Mutating a minibinder against RuvC

The site on the bacterial crossover junction endodeoxyribonuclease RuvC poses a mixed chemical problem. Its helices present aliphatic and aromatic side chains, while the neighbouring glycine-rich loops expose polar backbone. A partner has to cover the greasy surface and also replace the hydrogen bonds to water that any buried backbone gives up. Here that partner is a 64-residue minibinder. All the structures and binding changes below come from computation, and none has been measured.

Target sequence: MRIIGVDPGTKVTGVGIIDVNDGGDFSPVFFAPLKFKDNLDNVIFQFFTQLKDIVEEYKPDIAVIEDIFYAVNIKSTIMLAHLRGSAITLFKLNNMPVYSYTPLDVKKTIAGYGRAEKEQVKFLVEHLLNIDLNGYPLDVSDALALAICHANYAMFG

Starting binder: QKLDLSDPRVLRNALSPDGYYGLAALVRNIKSPEHIRFVRRALRRFDVIPEIRQNVERILRAMQ

Structure prediction before any mutation:
């Protein structure tokens, strides 16, 4: 089973792909930051087209995208909703089921409690997948954490 | 990646908020009813913060 995780951001979007093996072990397949230019219409287009190329190359079975959590800044929340809508459309065009988790859900699944720091989540993701995320933005570890979170819910949920 | 769930030091670490392991790694290593019993024993034996305890107990019930 191959799961793609997406942490949308208008400047940087995190993408992570894992395989869940028959024994329940995880294997990293792909992870990268996606970076965009400033113009909003260009950001949505670059987001969609870069994500589409990744989906076509890696052929994930399941998509996981961060759920909208009410941010302090309404403008940022609206911008993220545009990206999320774009991603969901792409995934549905590829016949992929789409799941969503809040940052709280992800932290509880990875670390066992919701007030875990993002650096602790990154550390745990690195060890769980046996990868080095040094030099990557936290968006990438967050995207991998989304995929892991779903893998655990699909197993027990 | 692989954890020895019969070792109480491993379980104490995995159930700690600042441990080297984490809940996801613990859960992925639960393969049998015997492993569930080890985790439940650790929950009784060690001071596990309430949020982690509640989360682990929910997961173990879902496995049974």
């Amino acid at each position: 089973m191959r799961i793609i995780g997406v942490d949308p951001g208008t400047k940087v979007t995190g993408v992570g792909i894992i395989d869940v093996n028959d024994g329940g072990d995880f294997s990293p397949v792909f992870f990268a930051p996606l970076k965009f230019k400033d113009n909003l219409d260009n950001v949505i287009f670059q987001f969609f087209t870069q994500l589409k190329d990744i989906v076509e190359e890696y052929k994930p079975d399941i998509a996981v995208i961060e759920d909208i959590f009410y941010a302090v800044n309404i403008k940022s929340t609206i911008m993220l909703a545009h990206l999320r809508g774009s991603a969901i459309t792409l995934f549905k065009l590829n016949n992929m089921p789409v799941y969503s988790y809040t940052p709280l859900d992800v932290k509880k699944t990875i670390a066992g409690y919701g007030r875990a720091e993002k650096e602790q989540v990154k550390f745990l993701v690195e060890h769980l997948l046996n990868i080095d995320l040094n030099g990557y933005p936290l968006d990438v570890s967050d995207a991998l954490a989304l995929a892991i979170c779903h893998a655990n819910y699909a197993m027990f949920g | 990646q692989k954890l020895d769930l019969s070792d109480p030091r491993v379980l104490r670490n995995a159930l700690s908020p600042d441990g080297y392991y984490g809940l996801a790694a613990l859960v992925r290593n639960i393969k049998s009813p015997e492993h569930i019993r080890f985790v439940r024993r650790a929950l009784r034996r060690f001071d596990v913060i309430p949020e982690i305890r509640q989360n682990v107990e929910r997961i173990l019930r879902a496995m049974q």

In the starting model, L23 and A24 in the binder's helix 2 hydrogen-bond, backbone to backbone, with the target's T109–I110 segment, and binder R28 reaches target G24, F26 and N152. From the preceding loop, binder P17 lies against target Y113, and binder Y20 against target F123 and H127. Helix 4 brings binder E51 and I52 to the target's G112–G114 loop. Each design is compared with the working design, meaning the best so far, and mutations always refer to the binder.

1. The predicted consequence of Q1L is stronger binding. The glutamine at the binder's N terminus only grazes target L128, and leucine lies just as lightly against target H127 and L128. Elsewhere, binder I49 now meets target Y113 and binder I59 meets target F156, while the backbone of binder P17 loses its hydrogen bond to target Q120. Leucine may suit a nonpolar neighbour better, but such glancing contact hardly explains the gain. Q1L enters the working design.

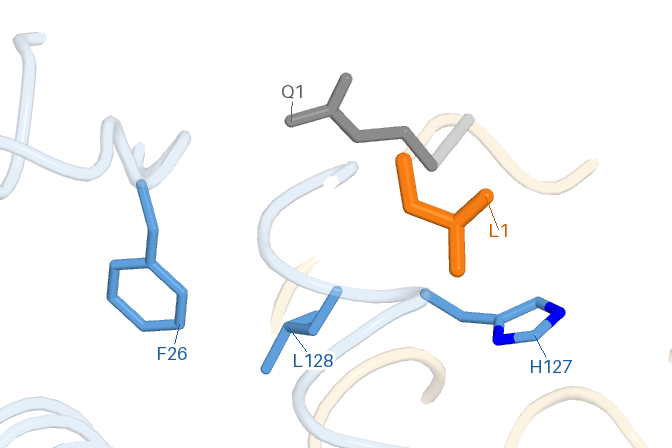
Q1L near target F26, H127 and L128, with the old side chain in gray, the new one in orange and the target's residues in blue. Dashes in these pictures mark polar contacts in a single prediction; some don't hold up in repeat predictions, and the text doesn't count them.

2. E51Q is a loss for predicted binding. Binder E51, in helix 4, rests against target Y113 and hydrogen-bonds to the backbone of target G114. Glutamine has nearly the same shape but no charge, which suggests that the carboxylate matters, perhaps as a stronger acceptor or through attraction to nearby target R115. The variant cannot be placed reliably on the target, and the glutamate stays.

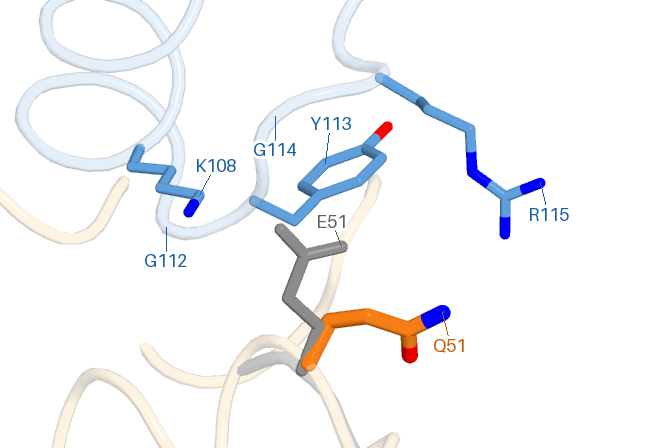
E51Q beside target Y113, G114 and R115.

3. For R28E, the prediction is weakened binding relative to the working design. From helix 2, the arginine lies across target G24, F26, N152 and M155, hydrogen-bonding to N152 and to the G24 backbone. Glutamate cannot donate such bonds and would bring negative charge near target D25. Repulsion is therefore plausible, although there is no trustworthy model of the new contacts. The mutation is dropped.

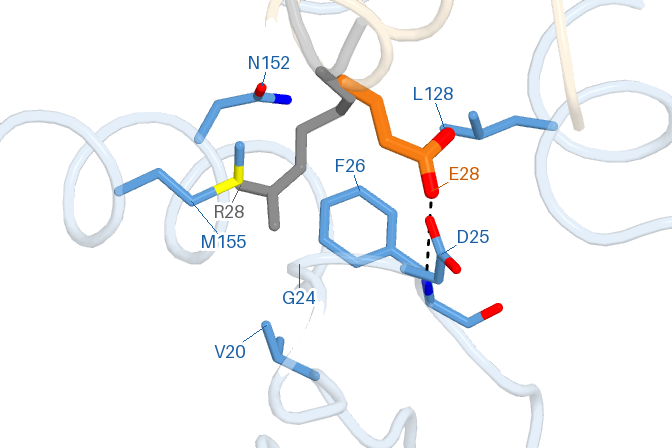
R28E with target G24, D25, F26, N152 and M155.

4. Following A24M, the binder is predicted to bind the target much more weakly. Binder A24 sits against target I110, where helix 2 comes close enough to form main-chain hydrogen bonds with target T109 and I110. No convincing bound arrangement emerges for methionine. Its long side chain probably finds no room and holds the backbones apart, so alanine is kept.

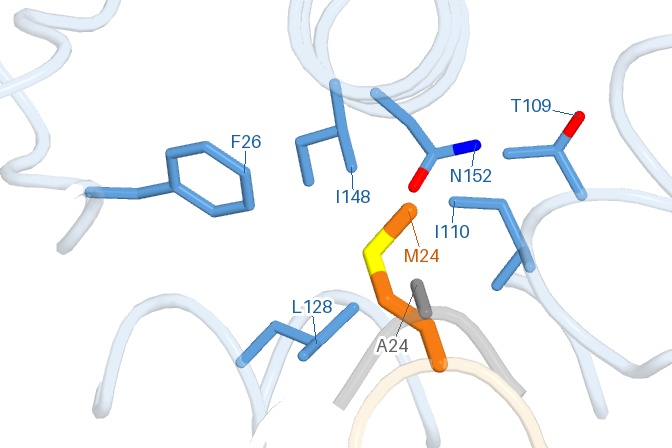
A24M among target T109, I110, I148 and N152.

5. After R28N, the binder is expected to bind about as before. Asparagine still touches target F26 but gives up the arginine's contacts with target G24, N152 and M155. Meanwhile binder L1 settles against target L128, binder P17 regains its bond to target Q120, and binder I49 leaves target Y113. Either the arginine's hydrogen bonds are worth little on balance or these shifts compensate. The working design retains R28.

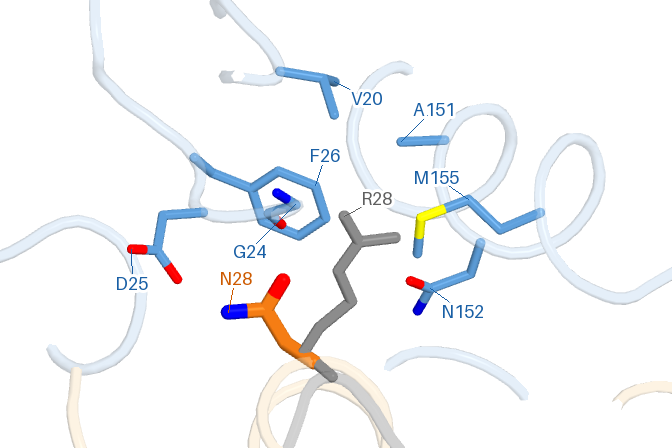
R28N with target G24, F26, N152 and M155.

6. The computed consequence of Y20M is essentially preserved binding. The tyrosine, in the loop before helix 2, lies on target F123 and H127 and hydrogen-bonds to the histidine. Methionine keeps only the F123 contact. Binder P17 recovers its bond to target Q120, while binder N55 loses its bond to the backbone of target K108. Nonpolar cover for F123 may be the main job at this position, but without a gain the mutation is not carried forward.

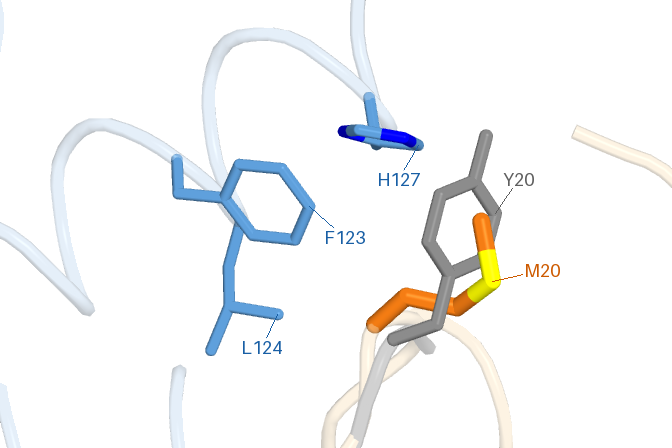
Y20M against target F123, L124 and H127.

7. L23S is a predicted loss for binding. Binder L23, in helix 2, bonds through its backbone to target I110 and leans on target G112. Serine has the same backbone groups, so the loss probably comes from the side chain: leucine can cover the flat glycine surface and also favors a helix more than serine does. The variant's placement is too uncertain to separate these ideas, and leucine remains.

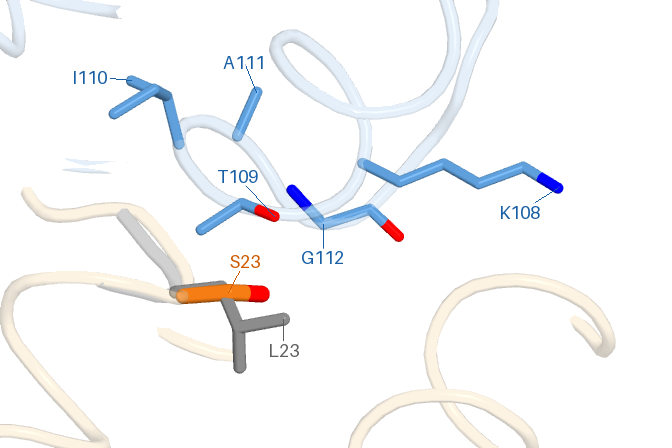
L23S beside target I110, A111 and G112.

8. For G22D, modelled binding is weakened relative to the working design. Binder G22, just before helix 2, only brushes target I110 and L124. An aspartate here would presumably have to shed water beside these hydrocarbon side chains, which offer nothing to offset its charge. The model finds no dependable way to seat this variant, and it is set aside.

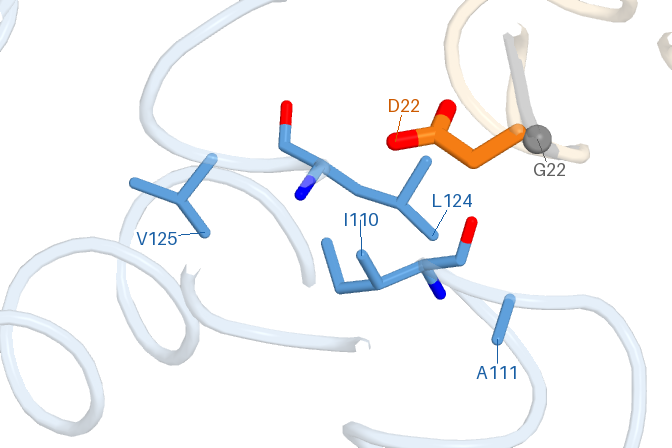
G22D laid onto the earlier design's pose, near target I110, A111, L124 and V125.

9. Following E51K, the binder is computed to hold the target far more weakly. With the complex poorly defined, the fate of the glutamate's contacts with target Y113 and G114 cannot be read. Lysine's ammonium group cannot accept a hydrogen bond, however, and it would sit near target K108 and R115. Since removing the charge hurts and reversing it hurts more, this region appears to prefer an acid. E51 stays.

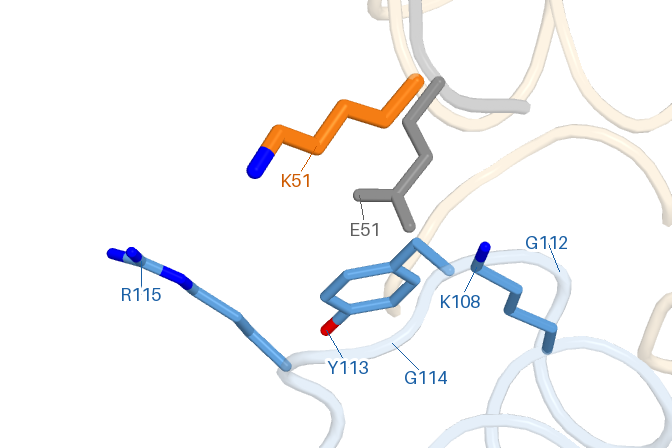
E51K with target K108, Y113, G114 and R115.

10. After Y20I, predicted binding is much as before. Like methionine, isoleucine keeps contact with target F123 and lets go of target H127. Again the bond from binder P17 to target Q120 returns and that from binder N55 to target K108 disappears. Aromatic, flexible and branched side chains all fare similarly, suggesting that hydrophobic contact matters more here than exact shape. The working design keeps its tyrosine.

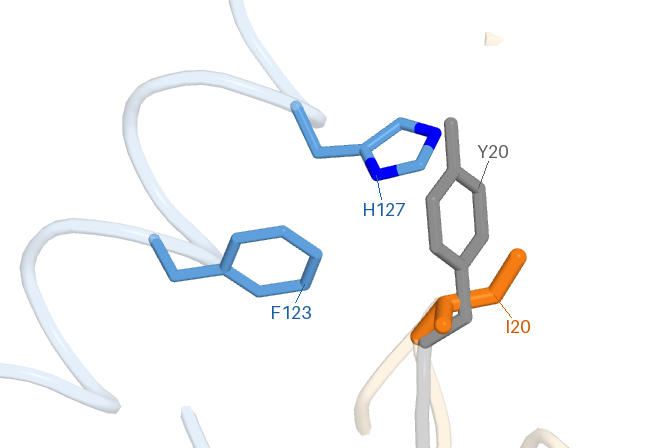
Y20I against target F123 and H127.

11. The modelled consequence of K2R is that binding is roughly preserved. Binder K2, in the N-terminal loop, forms a salt bridge with target D25, whereas arginine scarcely reaches that residue. The bridge seems to contribute little, as is common for ion pairs open to water, though the retained positive charge may still supply some attraction. The mutation is not adopted.

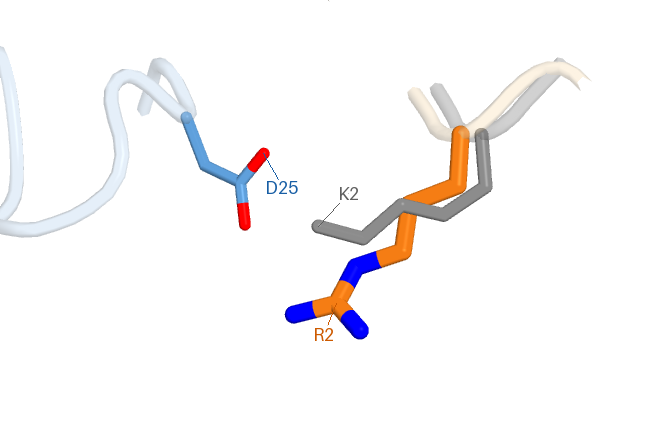
K2R beside target D25.

12. G22W is a large loss for computed binding. It puts the bulkiest side chain where glycine just skims target I110 and L124, and no credible docked structure results. The neighbours are hydrophobic, so size is a likelier cause than polarity: an indole may wedge the loop away and disturb the adjacent backbone pairing. The working design is unchanged.

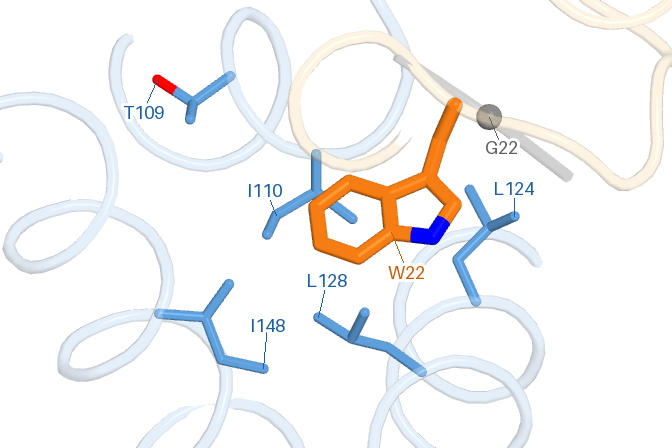
G22W among target I110, L124, L128 and I148.

13. For R28A, the prediction is improved binding relative to the working design. Alanine keeps the contact with target F26 and forgoes the arginine's hydrogen bonds. Binder L1 gains contact with target L128, binder P17 bonds to target Q120, and binder I49 leaves target Y113, but the same shifts accompany R28N without a gain. The difference may be that alanine favors the helix and meets F26 with no polar group to desolvate. It also avoids arginine's flexibility and glutamate's charge. R28A joins Q1L in the working design.

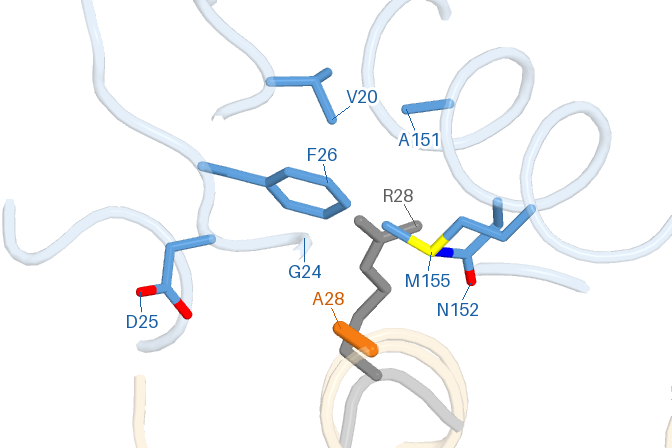
R28A with target D25, F26, N152 and M155.

14. Following G22S, the binder is predicted to bind much more strongly. Serine fits against target I110 and L124, which glycine hardly reaches. Nearby, binder A24 gains packing against target T109 and a hydrogen bond from its backbone to target N152, while losing its main-chain bond to target I110. Binder P17 also loses its backbone bond to target Y113. Serine plausibly fills a small gap without aspartate's charge or tryptophan's bulk, and the local reseating may contribute. The working design becomes Q1L/G22S/R28A.

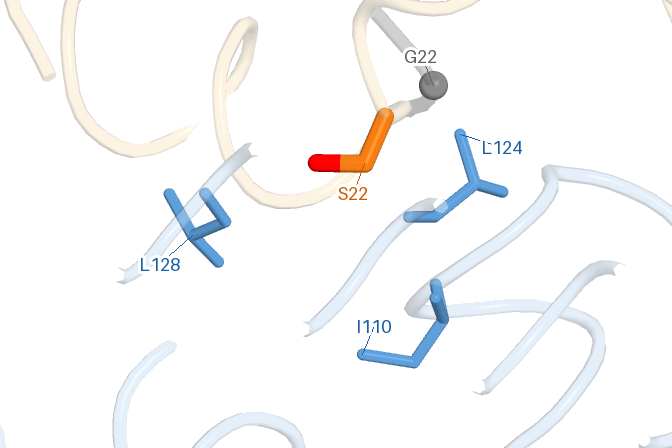
G22S beside target I110, L124 and L128.

15. After I52T, the binder is expected to bind far more loosely. Binder I52, in helix 4, covers target G112 and Y113. Threonine is also branched, but it is smaller and puts a hydroxyl where there was hydrocarbon. Loss of snug nonpolar contact with this loop is the likely cause, although the variant's bound geometry is unresolved. Isoleucine is retained.

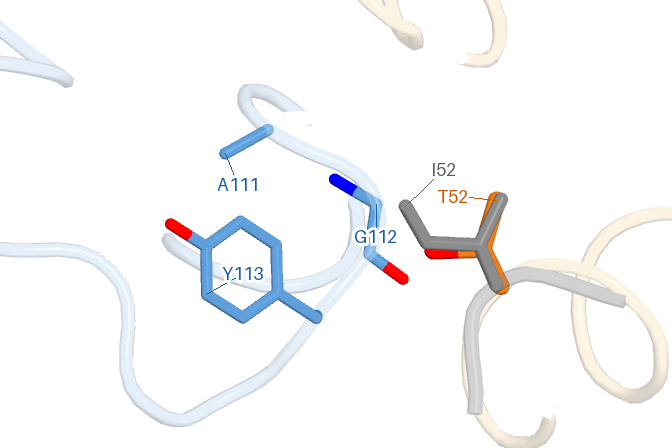
I52T laid onto the earlier design's pose, next to target A111, G112 and Y113.

16. The predicted consequence of A24L is greatly weakened binding. Binder A24 now nestles against target T109 and I110, with its backbone bonded to target T109 and N152. Leucine, like methionine, yields no reliable complex. Both are hydrophobic and comfortable in helices, so their shared failure points to a lack of space. Alanine stays.

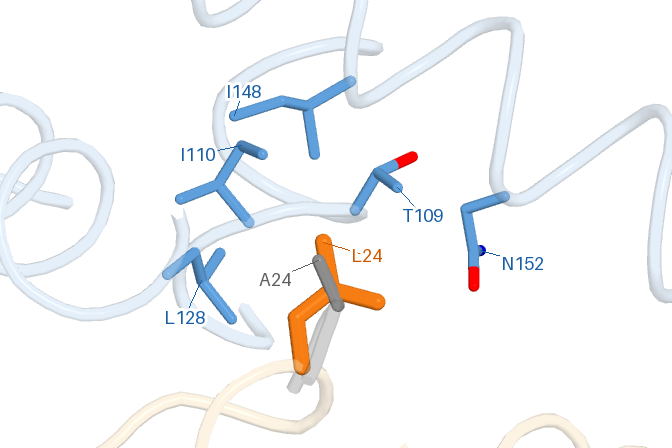
A24L among target T109, I110, I148 and N152.

The best design overall is Q1L/G22S/R28A. It is predicted to bind far better than the starting binder, and its interface is modelled with confidence.

Final binder: LKLDLSDPRVLRNALSPDGYYSLAALVANIKSPEHIRFVRRALRRFDVIPEIRQNVERILRAMQ

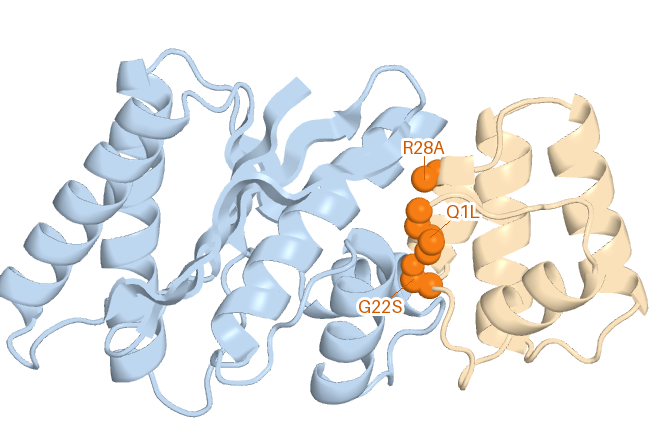
The final complex, with the target in pale blue, the binder in pale orange and the Q1L/G22S/R28A side chains as orange spheres.

The predictions favor a close backbone approach to target T109 and I110, lined with small side chains. That means serine at binder position 22, against target I110 and L124, and alanine at position 24. Bulk at either position is strongly disfavored, and aspartate at 22 is also best avoided. At binder position 28, alanine against target F26 and M155 does better than arginine or asparagine, while glutamate does worse.

Around the target's G112–G114 loop, the predictions favor full-sized hydrophobes at binder L23 and I52 and an acid at E51. Avoid small polar replacements for the first two, and avoid neutralizing or, especially, reversing the charge of the third. Binder V27, I59, A62 and M63 gather around target F156 in the final model, though their importance is untested. The remaining positions tried look more forgiving: leucine is preferred to glutamine at binder position 1, lysine or arginine serves at 2, and tyrosine, methionine or isoleucine at 20 can cover target F123.